# Fitting an antibody to a helix and its flanking loops

An antibody meeting this site has to cover greasy side chains while giving the charged groups and backbone among them suitable partners. The target was an HNH nuclease domain-containing protein from a Parcubacteria group bacterium, and the site was a helical stretch with loops on either side. Every structure and binding outcome here was predicted by computer, and none was measured.

Target: MLYLAKDDFFYPMCNKDSYVLEHRLVVAKSLGRNLHRWEIVHHINHVKDDNRLQNLQLVSDDRHKQITILERRIVHLEKKNAALKAQLQKR

Starting antibody: VH: QVQLQESGPGLVAPSQSLSITCTVSGFSLTSYNVNWVRQPPGKGLEWLGMIYTNGGTTYNSALKSRLSISKDNSKSQVFLKMNSLHTDDTARYYCARRYRSGMDYWGQGTTVTVSS VL: DIVLTQSPASLSASVGETVTITCRASGNVYDLLAWYQQKQGKSPQLLVYYASQLADGVPSRFSGSGSGTQYSLKINSLQPDDFGSYYCQHGFYYPYTFGGGTKLEIK

Computed backbone of the complex, before any changes:
């Protein structure tokens, strides 16, 4: 989404092509630090191009919150996988 | 208690260099970025640059060729150097701690006058 | 560079009135906008960060609002201590820039 030069303080957040997602950079700059790879920026209204800071929520990890977030994601993915398997069996 | 204090030369001749020291207390330079801002007499505020916790810097592009910001974490000091001074560089110079997207603690500022 | 245009440049108001100062950005600053008060001969003091969050110790009669490119600072029930200059500042793109300031004169 946004290009960063290799000497930019936020460069560690970039992909291999030197680009970073806009919403991640908005939150990182609001905090004054890089985000860790396990920190997730959630759009509160679910509109993915609405990158106003007030629409962004950092799902921050301490050890206990990381476990909770991953457990919720596992449950979601398991429900989705079961639905997709059921759809394939109807074919 | 968070404090920042600038110490500078006061009067400097044109074409010479400016060095200002910002001494901080009540927080660590490894935990907070520090900004430099100046204000010419009777005018508004101009951001000069910032030093990050890791020692990286970013500068106002209009001044980048003449500016250098550095720090010594163990002495709790941030340094501003500006070369090739003009009379237009006459201003009060501040250092300020970054907090969120703003600057929550400012030094008192130090006045630098550039005149022949 | 992002240009912040403050309006009005100067303003006179009476104690007890409500005033609004605006700050228009030349591009989206993603709510990374701060407001400062500066009294004559003093350092700026942070009033608002993230467009709408009050800094610690700031009276609730101050409020910030806006998003994108349009931002406002509102001061309810002006007090004599509120006179001085007010600046907005964005913190997303480099360089950080300040608005040109608004001088608030009481009376």
């Amino acid at each position: 989404m946004l290009y960063l030069a290799k000497d930019d303080f936020f460069y560690p957040m970039c992909n291999k092509d030197s680009y970073v997602l806009e919403h991640r950079l908005v939150v990182a700059k609001s905090l004054g630090r890089n985000l860790h790879r396990w920190e997730i920026v959630h759009h509160i209204n679910h509109v993915k191009d609405d990158n106003r800071l007030q629409n962004l929520q950092l799902v921050s990890d301490d050890r206990h919150k990381q476990i909770t977030i991953l457990e919720r994601r596992i449950v979601h993915l398991e429900k989705k996988n079961a639905a997709l398997k059921a759809q394939l069996q109807k074919r | 208690q968070v404090q920042l204090q600038e110490s500078g030369p006061g009067l400097v001749a044109p074409s010479q260099s400016l060095s200002i020291t910002c001494t901080v207390s009540g927080f660590s330079l490894t935990s907070y970025n520090v900004n430099w801002v100046r204000q010419p007499p009777g005018k508004g505020l101009e951001w000069l640059g910032m030093i990050y916790t890791n020692g990286g810097t970013t500068y106002n592009s209009a001044l980048k060729s003449r500016l250098s910001i550095s720090k010594d974490n163990s002495k709790s000091q941030v340094f501003l150097k500006m070369n090739s001074l003009h009379t237009d560089d006459t201003a009060r110079y501040y250092c300020a701690r970054r907090y969120r997207s703003g600057m929550d603690y400012w030094g008192q500022g130090t006045t630098v006058t550039v005149s022949s | 560079d992002i240009v912040l245009t403050q309006s009005p440049a100067s303003l006179s108001a009476s104690v007890g009135e409500t005033v609004t100062i605006t700050c228009r950005a030349s591009g989206n600053v993603y709510d990374l906008l701060a407001w400062y008060q500066q009294k004559q001969g003093k350092s700026p003091q942070l009033l608002v960060y993230y467009a709408s969050q009050l800094a610690d110790g700031v009276p609730s009669r101050f409020s910030g609002s806006g998003s994108g490119t349009q931002y406002s600072l509102k001061i309810n029930s002006l007090q004599p201590d509120d006179f001085g200059s007010y600046y907005c500042q964005h913190g997303f793109y480099y360089p950080y820039t300040f608005g040109g300031g608004t001088k608030l004169e009481i009376k």

Numbering runs sequentially along each chain. Antibody residues are marked VH or VL, and residues without a chain label belong to the target. Each step applied a pair of mutations to the running best.

At the start, VL faced the helix, from E22 to S30, and the loop from N51 to Q54. VH reached F9, F10 and the backbone of K29.

## The D8 loop and the end of the helix

Step 1 combined VH T58R with VL S52T, and predicted recognition of the target improved over the starting design. VH T58, in CDR-H2, had made no steady contact, but the longer, positively charged arginine formed a salt bridge with D8. VL position 52 stayed clear of the target with either side chain. Elsewhere, VL D31 gained a hydrogen bond to Q54, and VH R98 lost its bond to the K29 backbone. The salt bridge was the likeliest source of the gain, and both mutations were carried forward.

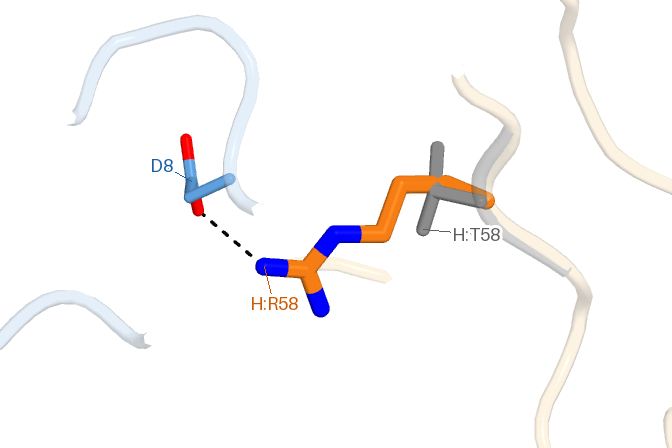
VH T58R beside target D8, with the old binder laid onto the new pose, the old side chain gray, the new one orange and target residues blue. Only one of the repeated predictions is pictured each time, with dashes for its possible hydrogen bonds; the text goes by what most predictions agree on, which may be fewer bonds.

In step 2, VH T53N with VL Y50T was expected to weaken contact with the target. VL Y50, in CDR-L2, had rested against S30 and L53 and hydrogen-bonded to the S30 backbone. Threonine kept only the L53 contact, probably because it was too short to reach further, and the new bond from VL D31 to Q54 disappeared. VH position 53 only grazed F9 before and after. The pair was dropped.

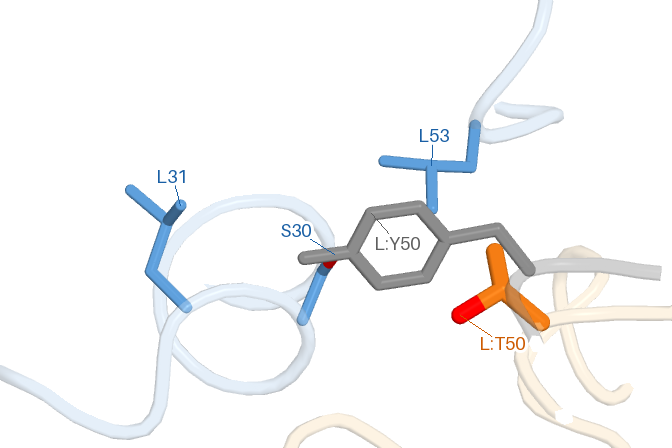
VL Y50T with target S30, L31 and L53.

Step 3 tried VL L32Y with VL Y50F, and honestly, this mutant looked like a long step backward in the prediction. VL L32, in CDR-L1, had lain against K29 and S30, where a tyrosine ring may have been too bulky. Phenylalanine at VL 50 lacked the hydroxyl needed to bond to the S30 backbone. The model could not place the variant reliably, so these explanations remained guesses, and the running best stood.

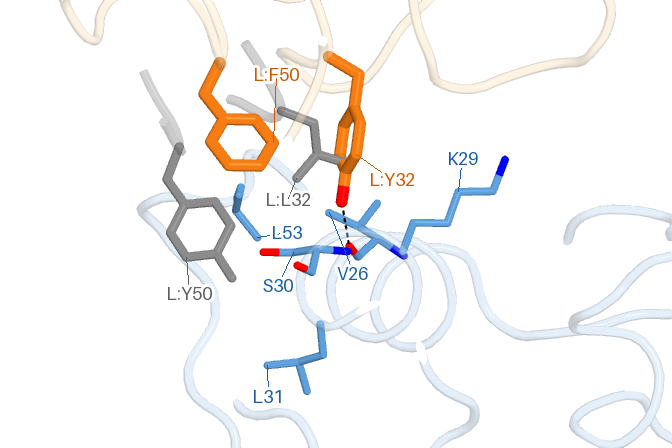
VL L32Y and VL Y50F with target V26, K29, S30, L31 and L53.

## CDR-H3 and the residues around S30

For step 4, VH T57I with VH R98F, predicted binding improved greatly. VH R98, in CDR-H3, had been without a steady partner since step 1. Phenylalanine settled against L31 and G32, plausibly because a flat, nonpolar ring suits a leucine and the exposed backbone of a glycine. VH S101 gained a backbone-to-backbone hydrogen bond with S30, and VL L32 picked up L53, although VL F92 let go of L2. VH position 57 made no steady contact in either form. The ring was the more visible explanation, but it was not tested alone. This variant became the running best.

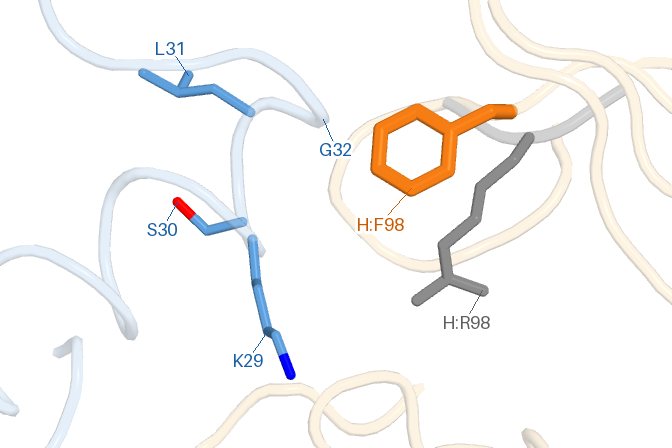
VH R98F with target K29, S30, L31 and G32.

The step 5 variant, VH N54V with VL L32T, was predicted to be a much weaker binder than the running best. VH N54 had touched F9, and VL L32 had bridged K29, S30 and L53. Both replacements branch close to the backbone, which may have strained their loops, and threonine offered less nonpolar reach than leucine. No trustworthy complex emerged, and the pair was discarded.

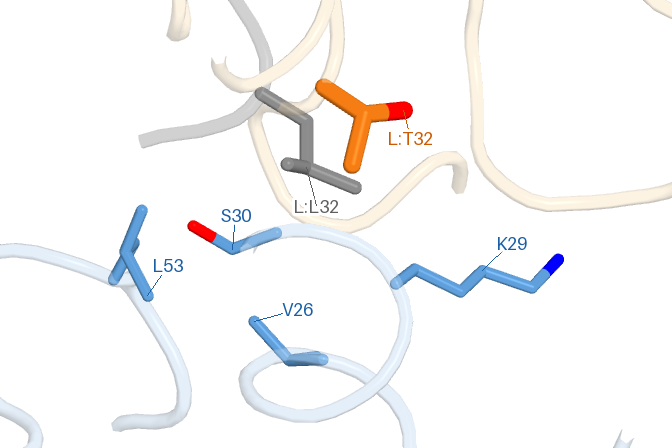
VL L32T with target V26, K29, S30 and L53.

Step 6 introduced VH R100Y and VL Y94D, and what the model gave was looser binding. VH R100 had only brushed S30, whereas tyrosine leaned on L31. In CDR-L3, VL Y94 had grazed F10 and K29, and aspartate held neither. VH Y52 gained G32 and VH R58 gained F9, but VH N54 lost F9, and VL Y30 and VL D31 lost hydrogen bonds to the backbone of L53 and Q54, respectively. The added contacts apparently did not repay those losses, and neither mutation was kept.

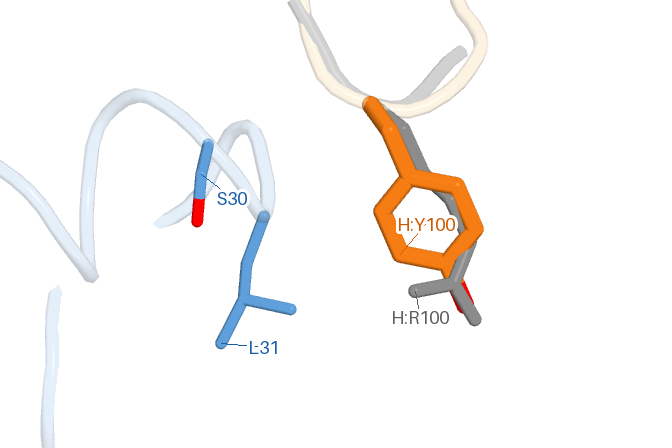
VH R100Y with target S30 and L31.

## The VL loops, from E22 to Q54

In the step 7 variant, VL Y30E with VL Y50F, predicted recognition was far poorer than in the running best. VL Y30, in CDR-L1, had hydrogen-bonded to E22, nestled against E22, V26 and N51, and paired its backbone with that of L53. Glutamate removed the ring and would have brought a negative charge near E22, while VL 50 again lost its hydroxyl. The binding geometry was left unresolved, and the variant was set aside.

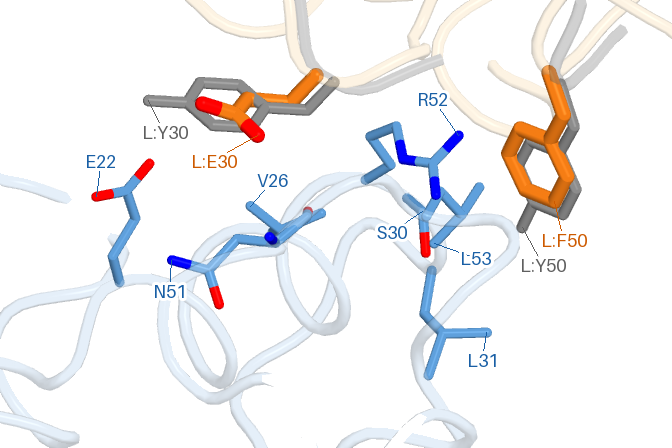
VL Y30E and VL Y50F with target E22, V26, S30, L31, N51, R52 and L53.

When step 8 applied VH R100V with VL Y50F, contact was expected to weaken sharply. The model found no convincing arrangement, and the pair was rejected. VH R100 had made little contact, which pointed suspicion at VL Y50F, now present in three large losses. Still, valine could have reshaped CDR-H3, so the hydroxyl's importance remained an inference.

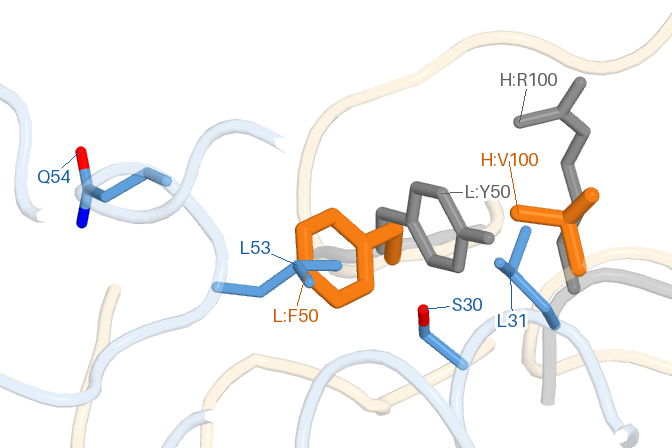
VL Y50F and VH R100V, laid onto the earlier design's pose, with target S30, L31, L53 and Q54.

Step 9 paired VL T52S with VL Q53E, and the computed result looked like a wash. Neither CDR-L2 position held the target steadily before or after, even with the added negative charge. Restoring serine at no apparent cost fitted the idea that VH T58R had driven step 1. The running best stayed as it was.

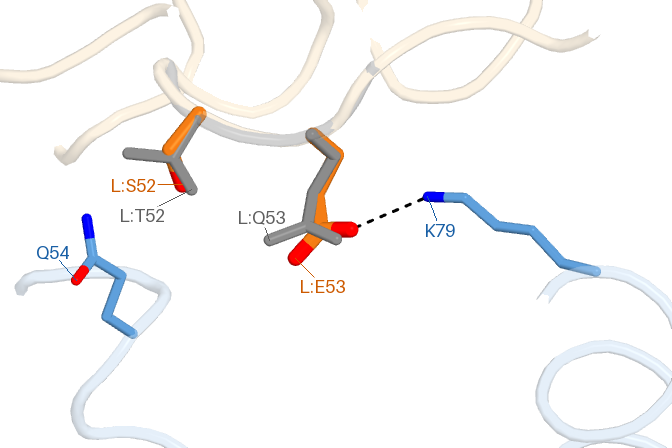
VL Q53E and VL T52S, with the old binder laid onto the new pose, and target Q54 and K79.

## Around VL L32 and CDR-H2

For step 10, VH F98I with VL L32P, predicted binding deteriorated badly. Isoleucine took away the flat face that VH F98 had laid on L31 and G32. Proline shortened the side chain that had met K29, S30 and L53, and it may also have distorted CDR-L1. With no dependable structure, the two effects could not be separated, and both mutations were dropped.

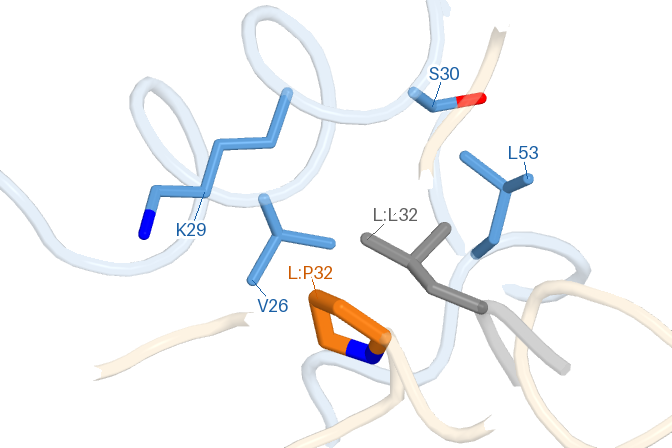
VL L32P with target V26, K29, S30 and L53.

The step 11 variant, VH Y52E with VL L32K, was modelled as a far weaker binder. VH Y52 had sat against F9 and F10, aromatic rings with little to offer a carboxylate. Lysine at VL 32 would have put a positive charge close to K29. Either mismatch could explain why the model failed to settle on a complex, and the pair went no further.

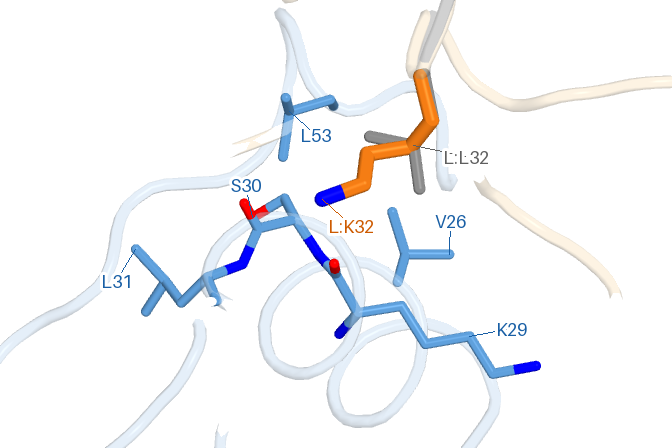
VL L32K, laid onto the earlier design's pose, with target V26, K29, S30, L31 and L53.

With VH I57T and VH G102A in step 12, the forecast was looser binding. Neither position made steady contact before or after, and the only loss was a hydrogen bond from the framework residue VL S67 to Q54. The contacts did not really explain this result. The isoleucine may have contributed in step 4, or CDR-H3 may have needed its flexible glycine. Both were retained.

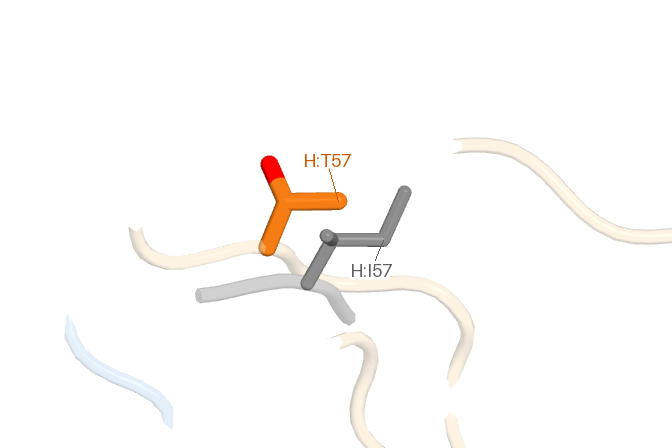
VH I57T, with no target residue close enough to be drawn.

## The aromatic positions and CDR-H3

In step 13, VL L32P with VL F92Y, predicted recognition fell far below the running best. VL F92, in CDR-L3, had covered L25, V26 and K29, with a hydrogen bond from its backbone to K29. Tyrosine would have added a hydroxyl to that largely greasy patch, but the proline had already featured in a large loss and might have sufficed. The pose was too uncertain to read, and the variant was discarded.

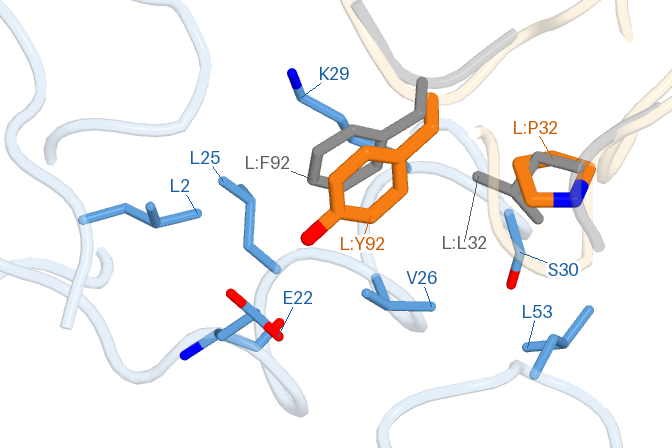
VL F92Y and VL L32P, laid onto the earlier design's pose, with target L2, E22, L25, V26, K29, S30 and L53.

Step 14 applied VH R100T with VL Y30I, and contact was expected to weaken severely. Isoleucine at VL 30 was nonpolar enough for V26, but it had no ring and no hydroxyl for E22. Together with step 7, this suggested that the position needed more than a greasy side chain or a polar one. However, VH 100 had also changed and no reliable complex was found. Neither mutation was adopted.

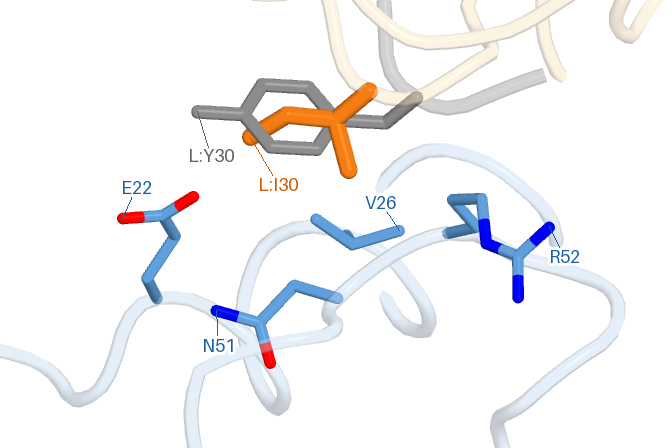
VL Y30I with target E22, V26, N51 and R52.

The step 15 mutant, VH Y52K with VL Y50L, looked like a major setback in the model. Lysine removed the ring facing F9 and F10, and leucine could not donate a side-chain hydrogen bond to the S30 backbone. Both charges had now fared badly at VH 52, although each came with a second suspect. The antibody could not be positioned with confidence, and the running best held.

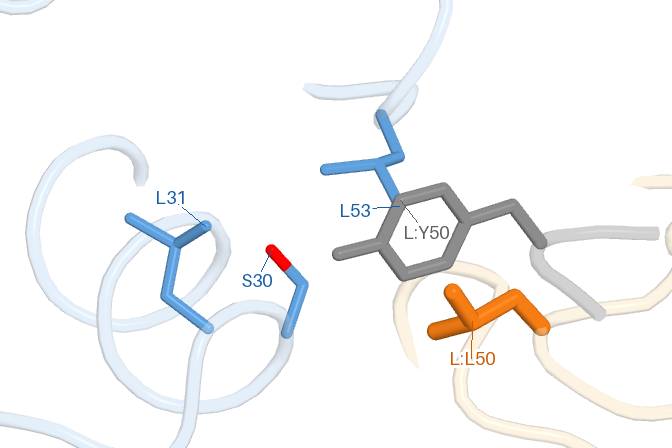
VL Y50L with target S30, L31 and L53.

For step 16, VH R100Y with VH S101T, predicted binding deteriorated greatly. The tyrosine again reached L31, where arginine had only skimmed S30. Threonine at VH 101 pressed against S30 but lost the backbone-to-backbone bond that serine had made. VL Y50 still hydrogen-bonded to S30, though no longer to its backbone, and VL L32 lost K29. The extra methyl group may have crowded the end of the helix, although the tyrosine could share the blame. The pair was not kept.

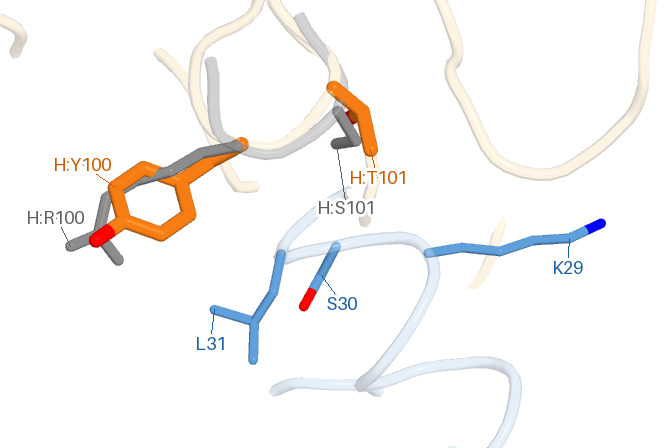
VH S101T and VH R100Y with target K29, S30 and L31.

## The whole interface

The best design overall came from step 4 and carried VH T57I, T58R and R98F along with VL S52T. It was predicted to bind far better than the start, with moderate confidence in the modelled interface. That model also showed VH N33 hydrogen-bonding to the G32 backbone.

Final antibody: VH: QVQLQESGPGLVAPSQSLSITCTVSGFSLTSYNVNWVRQPPGKGLEWLGMIYTNGGIRYNSALKSRLSISKDNSKSQVFLKMNSLHTDDTARYYCARFYRSGMDYWGQGTTVTVSS VL: DIVLTQSPASLSASVGETVTITCRASGNVYDLLAWYQQKQGKSPQLLVYYATQLADGVPSRFSGSGSGTQYSLKINSLQPDDFGSYYCQHGFYYPYTFGGGTKLEIK

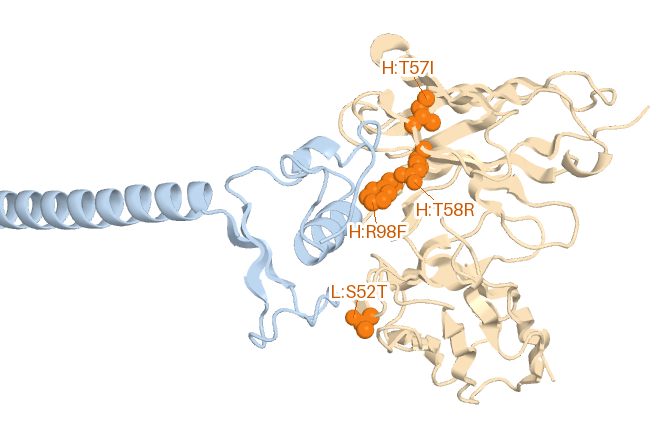
The final complex, with the target pale blue, the binder pale orange and the side chains that differ from the start shown as orange spheres.

Because mutations always came in pairs, each preference is an inference. On VH, the predictions favored arginine at 58 for D8, tyrosine at 52 for F9 and F10, and phenylalanine at 98 for L31 and G32. They also favored a small serine at 101, whose backbone paired with S30.

On VL, they favored tyrosines at 30 and 50, each offering a ring and a hydrogen bond, to E22 and the S30 backbone respectively. Aspartate at 31 bonded to the L53–Q54 loop, leucine at 32 fitted among K29, S30 and L53, and phenylalanine at 92 covered L25 and V26.

The predictions argued against a charge at VH 52, against replacing those VL tyrosines, and against bulky, polar or proline substitutes for VL L32. They also disfavored adding side-chain contacts at the expense of hydrogen bonds to the target's backbone at S30, L53 and Q54.